The starting design is an antibody Fv set against a largely helical surface of a HEAT repeat protein from Kineococcus xinjiangensis. All structures and binding effects described here are model predictions, not experimental findings.

Target: MPLDCCDDHEQYRRDKVADIQGQDVIAATDALLELALNDPDRAFVEDLLVRVLEQPGAVDVRALAVTCLGHTARIHGAIGHHRVLPLLAGLRNDLDPDVACRVDDALGDIEMFAPPSSGSESG

Starting binder: VH: QVQLVQSGPEVKKPGASVKVSCKASGYTFTSHYISWVRQAPGQGLEWLGWIYPDSGGTNYAQKFQGRVTMTTDTSTSTASMELRSLRSDDTAVYYCARLFVIINRITGRIAYSWASPWGQGTLVTVSS VL: DIQMTQSPVSLSASVGDRVTITCRASQSVYKFVNWYQQKPGRAPKLLIYYASILQTGGPSRFSGRGSETEFSLTISSLQPEDFATYYCQQSGNLPYTFGQGTKLEIK

Modelled complex:
């Protein structure tokens, strides 16, 4: 009997997360993209991206995680604004300019594809 | 290591069909689209279409609609493209490529894509 | 179909030069432009996606910019291995379309 779908999916996630945490930056960025673009669970993907950005790590992986927050907004039409917007604002001042320079693109994607609904304007 | 390895060169007569295969390794085959692109000798790149191995869903460029069929075999991680009713101007190198896509999950439509890596290419020569 | 027009169609430059290749879309494609490098006899290789994101492992001398209809690829200090043809490609609207290519020759 083949394994049920949920067990295969959890193993797939674990394998990709392990690659993201590994020393091979090319494999890490491939795995991050694969999860961010293909996993149907926005909250899982968002949490993963936030954790990558809250930790020290390879510049290419962190810069990709910023971009993937924008992709998440495009894919799902939604993002956790309360958690994500302050994180991105702080990353404008990241010591690495490759990370910092991706922030405005990600914010633009969020505004375009998942604008804050709680931010409806009183003016 | 992600690789796409294509079948060998083909020589065909006008009116025949050709099937080019593309075997993928080093990634989850059903998690990515496969794109097909061709390049006539000395010319630029021309997109033929894509297929999603998980569903078998396809989109073909209008120029090839009716002449092209793209398929996948998930048990062998192999994508195939068949081009029918060949003409001499179908002589080209045919590439498969792994396609990353951003899907709008509300509409189900692909919003954006990019391709990496590409297969080594398959020369198809159509001559009488 | 969206037309992608590259300029120039060819150019020659010296090692160390700064080179810029441009690409114009016939209608807005937001940031949905990719850049590919193709060396003779080889498959295309992704350099830049999403207008400005350098593919992991790509040389930092390559950069992309632009949005909507105007895009560019810049090589900050040309190296001998950069001899190639460069293609922009939009993938915001089906069918996906490529620019005609820019052949870069090193003097």
């Amino acid at each position: 009997m083949p394994l049920d779908c949920c067990d295969d999916h959890e193993q797939y996630r674990r394998d990709k997360v392990a690659d993201i945490q590994g020393q091979d930056v090319i494999a890490a960025t491939d795995a991050l993209l694969e999860l961010a673009l293909n996993d149907p669970d926005r909250a899982f993907v968002e949490d993963l991206l936030v954790r990558v950005l809250e930790q020290p790590g390879a510049v290419d992986v962190r810069a990709l995680a910023v971009t993937c927050l924008g992709h998440t907004a495009r894919i799902h039409g939604a993002i956790g604004h309360h958690r994500v917007l302050p994180l991105l604002a702080g990353l404008r001042n990241d010591l690495d300019p490759d990370v910092a320079c991706r922030v405005d693109d990600a914010l633009g994607d969020i505004e375009m594809f998942a604008p804050p609904s709680s931010g409806s304007e009183s003016g | 290591q992600v690789q796409l390895v294509q079948s060998g060169p083909e020589v065909k007569k006008p009116g025949a069909s050709v099937k080019v295969s593309c075997k993928a390794s080093g990634y989850t085959f059903t998690s990515h689209y496969i794109s097909w692109v061709r390049q006539a000798p000395g010319q630029g790149l021309e997109w033929l279409g894509w297929i999603y191995p998980d569903s078998g869903g396809t989109n073909y460029a209008q120029k090839f609609q009716g002449r092209v069929t793209m398929t996948t075999d998930t048990s062998t991680s192999t994508a195939s493209m068949e081009l029918r009713s060949l003409r001499s101007d179908d002589t080209a190198v045919y590439y498969c490529a792994r396609l990353f896509v951003i899907i709008n999950r509300i509409t189900g439509r692909i919003a954006y894509s990019w391709a990496s890596p590409w297969g080594q290419g398959t020369l198809v020569t159509v001559s009488s | 179909d969206i037309q992608m027009t590259q300029s120039p169609v060819s150019l020659s430059a010296s090692v160390g030069d700064r080179v810029t290749i441009t690409c114009r879309a016939s209608q807005s494609v937001y940031k949905f432009v990719n850049w590919y490098q193709q060396k003779p006899g080889r498959a295309p290789k992704l350099l830049i996606y999403y207008a400005s994101i350098l593919q992991t492992g790509g040389p930092s001398r390559f950069s992309g910019r632009g949005s909507e209809t105007e895009f560019s690829l810049t090589i900050s200090s040309l190296q001998p291995e950069d001899f190639a043809t460069y293609y922009c490609q939009q993938s915001g609207n089906l069918p996906y379309t490529f620019g005609q290519g820019t052949k870069l020759e090193i003097k």

Binder residues are marked HC (heavy chain) or LC (light chain) and numbered sequentially along each chain. All other residues belong to the target.

HC Phe100 and HC Trp114 cover Leu33 and Leu37, while HC Ile102 rests against His71, Arg74 and Ile75. Nearby, HC Thr28 hydrogen-bonds to Glu34 and HC Arg98 pairs with Asp30. LC Lys31 forms a salt bridge with Asp105, and LC Tyr30 and LC Tyr50 hydrogen-bond to Asp109. This design is the initial reference.

The first design combines HC Thr28Ser, HC Phe100Ile and HC Ile103Phe. It ranks far lower, and the model cannot place it reliably. Shrinking the ring that covers Leu33 and Leu37 may be costly, but the three mutations cannot be separated.

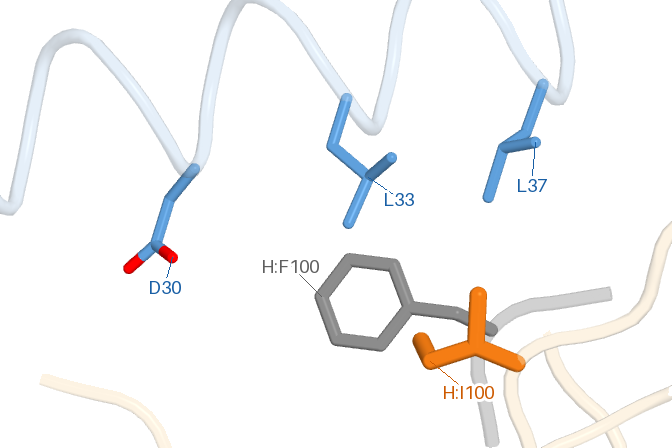
HC Phe100Ile beside Asp30, Leu33 and Leu37, with the old side chain gray, the new one orange and target residues blue. The close-ups each come from a single predicted structure, whose polar contacts are dashed; some don't hold up in repeat predictions, and the text doesn't count them.

With HC Ile106Arg, HC Arg109Ile and LC Lys31Arg, the modelled interface improves. HC Ile106 only grazed the target, whereas arginine hydrogen-bonds to the His76 backbone. LC Arg31 keeps the Asp105 salt bridge and adds packing, and HC position 109 makes no lasting contact either way. All three mutations enter the reference.

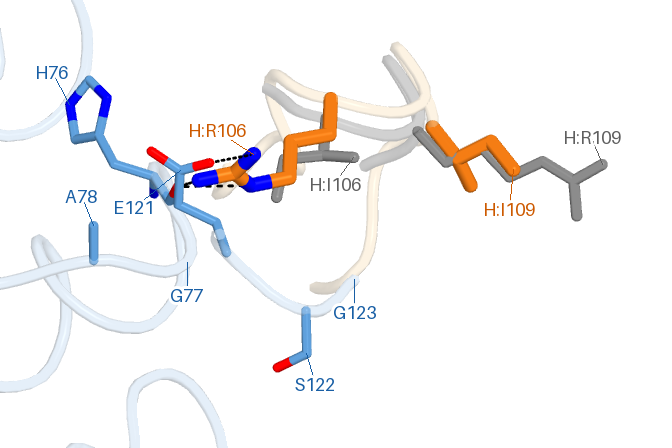
HC Ile106Arg and HC Arg109Ile, with His76, Gly77 and Ala78.

HC Arg105Thr, HC Tyr112Pro and LC Arg31Lys leave the ranking about level. The threonine gives up Asn38 and Pro40 but retains the backbone bond to Ile75. The proline gains packing on Arg74, and the lysine still pairs with Asp105. Gains and losses may cancel, and the reference stays.

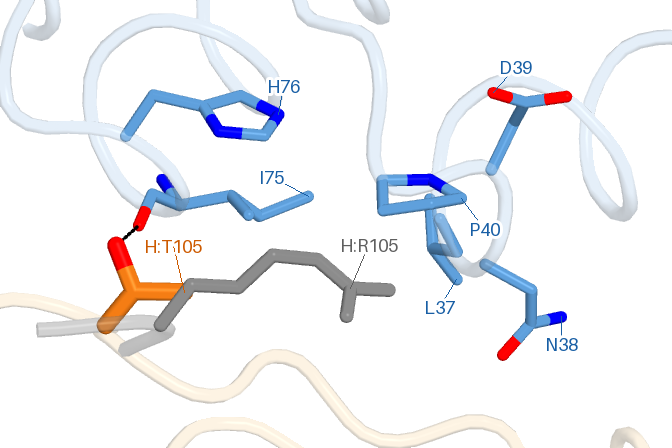
HC Arg105Thr near Asn38, Pro40 and Ile75.

Predicted affinity is much lower with HC Asn104Asp, LC Phe32Leu and LC Tyr49Lys. The aspartate lies near the like-charged Asp105, and the leucine loses the ring's packing on Arg74. Although the lysine bonds to Asn38, the pose shifts, breaking the links from HC Thr28 to Glu34 and from HC Arg98 to Asp30.

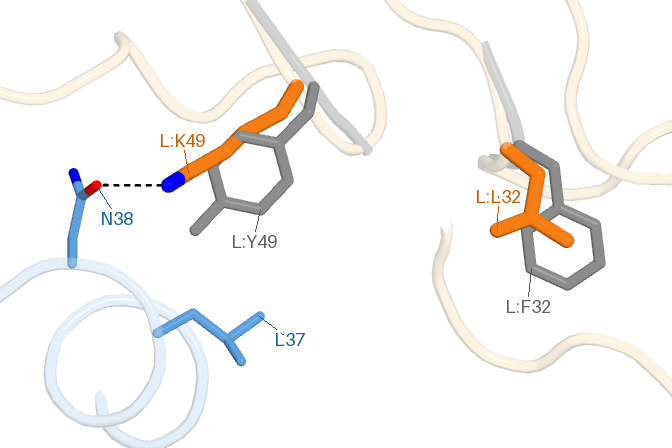
LC Tyr49Lys and LC Phe32Leu, with Leu37 and Asn38, the old binder laid onto the new pose.

A design carrying HC Thr28Asn, LC Ile53Gln and LC Thr56Asp is far less likely to bind, by the model, and has no dependable pose. In the reference, HC Thr28 bonds to Lys16 and Glu34, LC Ile53 packs against Thr67, and LC Thr56 touches Thr29 and Asp60. A new carboxylate beside Asp60 is one plausible liability.

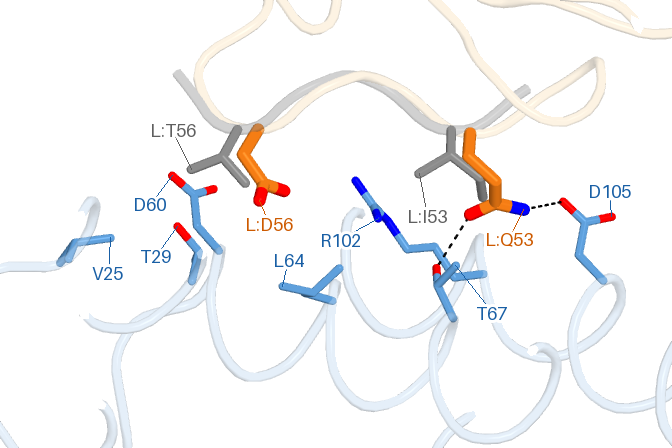
LC Thr56Asp and LC Ile53Gln, with Thr29, Asp60 and Thr67.

HC Ser31Asp alone makes the modelled interface deteriorate sharply, leaving the placement uncertain. The serine hydrogen-bonds to Glu34 and, through backbone, to Asn38. Aspartate probably replaces a hydroxyl donor with a charge that repels Glu34.

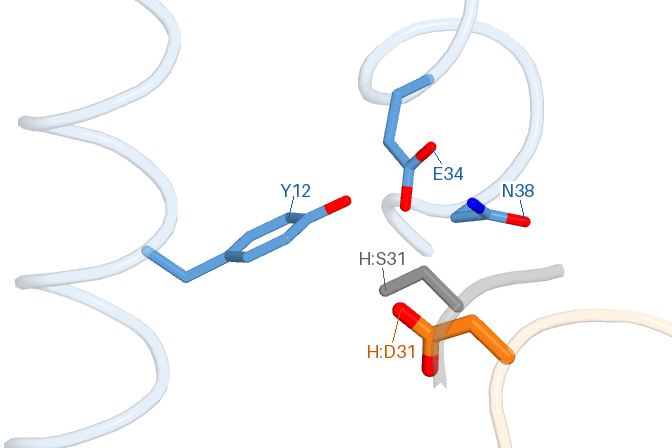
HC Ser31Asp beside Tyr12, Glu34 and Asn38.

Together, HC Thr28Lys, HC Arg98Gly and LC Tyr50Trp rank far lower, without a trustworthy pose. Glycine cannot form the Asp30 salt bridge, tryptophan lacks tyrosine's hydroxyl for bonding to Asp109, and the lysine would sit near Lys16. Any of these could contribute.

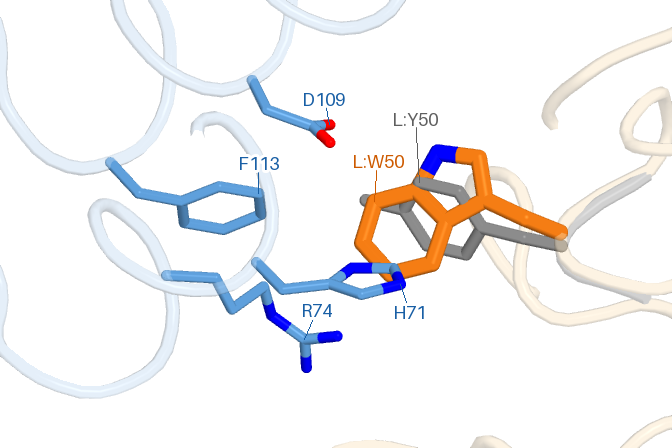
LC Tyr50Trp with His71, Arg74 and Asp109, the variant laid onto the earlier pose.

After HC Ile102Leu, predicted affinity is essentially unchanged. Leucine packs against His71, Arg74 and Ile75 as isoleucine does, so the branching pattern seems unimportant. The reference keeps isoleucine.

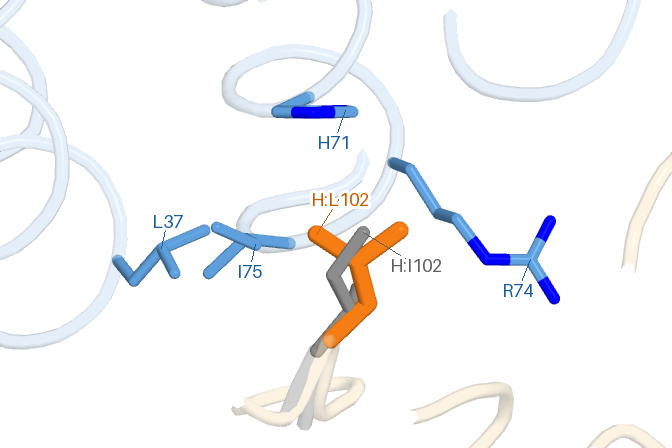
HC Ile102Leu among His71, Arg74 and Ile75.

HC Thr28Gly ranks lower. Threonine hydrogen-bonds to both Lys16 and Glu34, as suits a hydroxyl that can donate and accept, while glycine makes no stable contact. This single mutation suggests that the side chain is useful, though it does not account for the larger drops in the earlier combinations.

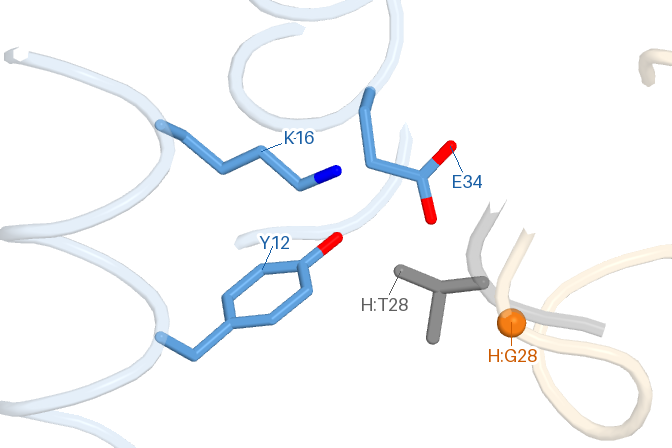
HC Thr28Gly near Tyr12, Lys16 and Glu34.

The modelled interface deteriorates greatly with HC Phe100Leu, HC Arg105Gln and HC Arg106Lys. The leucine reaches Leu37 but not Leu33, the glutamine loses Asn38 and Pro40, and the lysine merely brushes His76. The bridge from HC Arg98 to Asp30 also disappears. Both designs that shrink HC Phe100 fare badly, but neither isolates it.

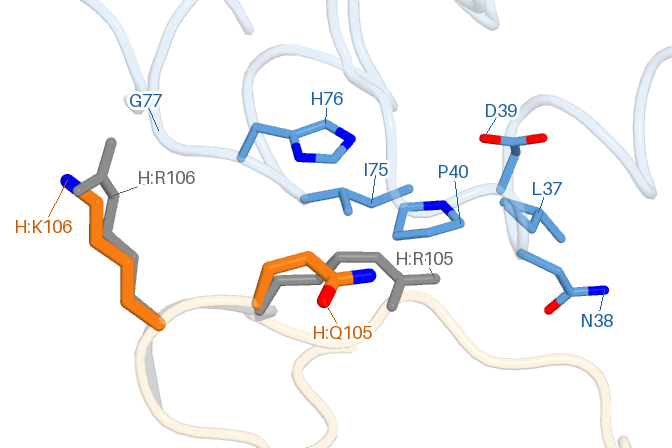
HC Arg105Gln and HC Arg106Lys, with Asn38, Pro40, Ile75 and His76.

HC Tyr112Asp is more likely to bind, by the model. The tyrosine had no steady partner, whereas aspartate forms a salt bridge with Arg74. Around it, LC Tyr50 replaces LC Phe32 in packing on Arg74, HC Arg106 gains Gly77, and LC Tyr30 loses its bond to Asp109. The new charge pair probably drives the gain, and this design becomes the reference.

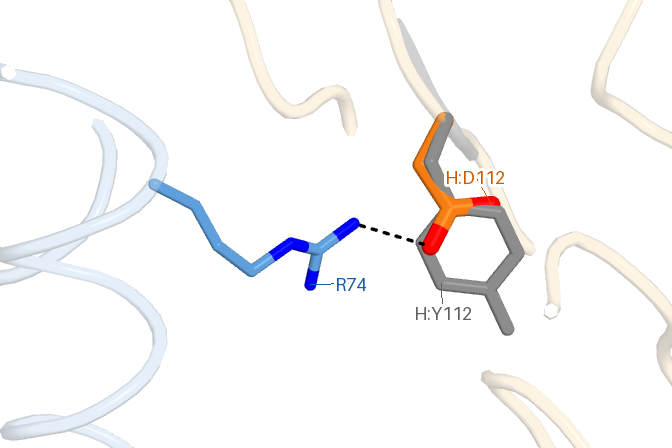
HC Tyr112Asp beside Arg74.

Combining HC Ile109Arg, HC Asp112Ile and LC Tyr30Gly gives much lower predicted affinity and an unresolved pose. Isoleucine cannot pair with Arg74, and glycine removes the ring lying on Met112 and Phe113. The starting design also lacked that salt bridge, so its loss is unlikely to be the whole explanation.

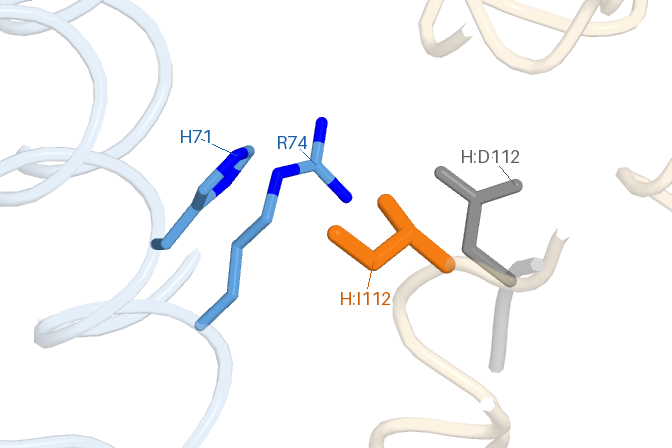
HC Asp112Ile near His71 and Arg74.

LC Tyr50Asp ranks about the same. It trades packing on Arg74 and Asp109, plus a hydrogen bond to Asp109, for another salt bridge with Arg74. LC Arg31 now sits near the like-charged Arg74, and several HC contacts change. The exchange appears even, and tyrosine stays.

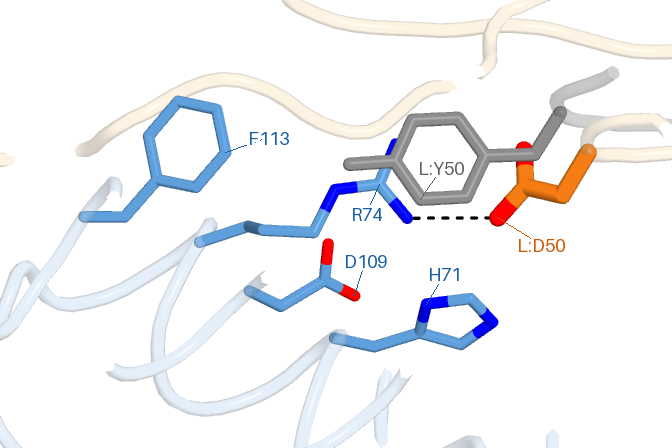
LC Tyr50Asp with His71, Arg74 and Asp109.

With HC Asp54Lys, HC Arg106His and LC Ser52His, predicted affinity is higher. HC His106 keeps the His76 backbone bond but releases Gly77, LC His52 bonds to Asp105 as serine did, and HC position 54 remains without a steady contact. These contacts explain little, although LC Arg31 gains a salt bridge with Asp109 and added positive charge may suit this acidic target. All three are carried forward.

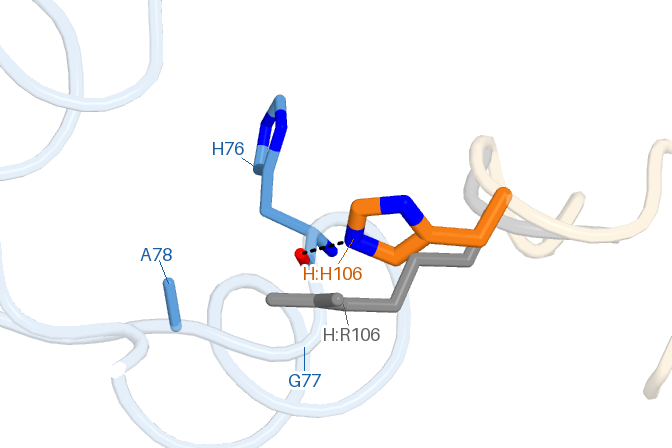
HC Arg106His beside His76, Gly77 and Ala78.

HC Ile102Val leaves the modelled interface about as good as before. The shorter valine loses His71 but still packs against Arg74 and Ile75, suggesting some tolerance of size. The reference is unchanged.

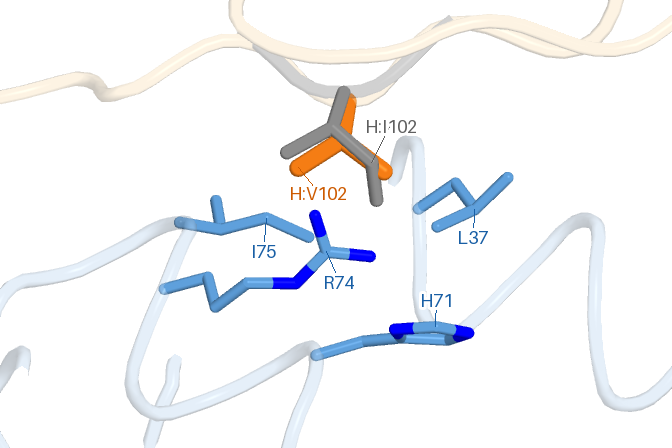
HC Ile102Val among His71, Arg74 and Ile75.

The best design overall carries HC Asp54Lys, HC Ile106His, HC Arg109Ile, HC Tyr112Asp, LC Lys31Arg and LC Ser52His. It ranks far higher than the start, and its interface is predicted with confidence.

Final binder: VH: QVQLVQSGPEVKKPGASVKVSCKASGYTFTSHYISWVRQAPGQGLEWLGWIYPKSGGTNYAQKFQGRVTMTTDTSTSTASMELRSLRSDDTAVYYCARLFVIINRHTGIIADSWASPWGQGTLVTVSS VL: DIQMTQSPVSLSASVGDRVTITCRASQSVYRFVNWYQQKPGRAPKLLIYYAHILQTGGPSRFSGRGSETEFSLTISSLQPEDFATYYCQQSGNLPYTFGQGTKLEIK

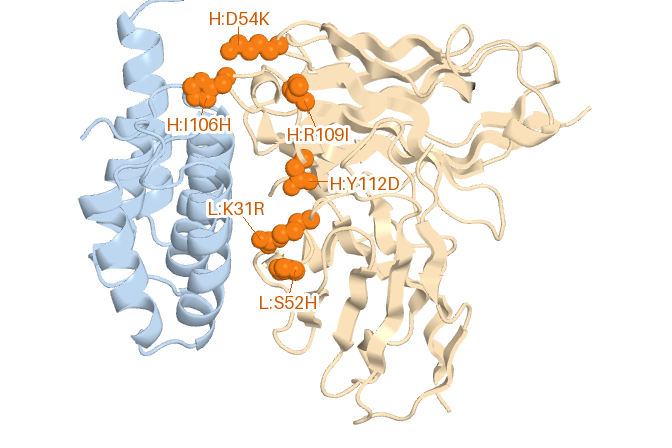
The final complex, target pale blue and binder pale orange, with side chains that differ from the start as orange spheres.

For this target, the predictions favor nonpolar cover surrounded by matched charges. Leu33 and Leu37 take aromatic rings at HC 100 and HC 114, Met112 and Phe113 take one at LC 30, and the Ile75 patch accepts isoleucine, leucine or valine at HC 102. Arginines at HC 98 and LC 31 meet Asp30 and the Asp105/Asp109 pair, while Arg74 favors aspartate at HC 112. Small hydroxyl side chains suit HC 28 and HC 31 beside Glu34, and arginine or histidine at HC 106 reaches the His76 backbone.

The clearest things to avoid are an acid at HC 31 and loss of the HC 28 side chain. On evidence from combined mutations only, the predictions also discourage acids beside Asp60 or Asp105, smaller residues at HC 100 or LC 30, and removal of HC Arg98.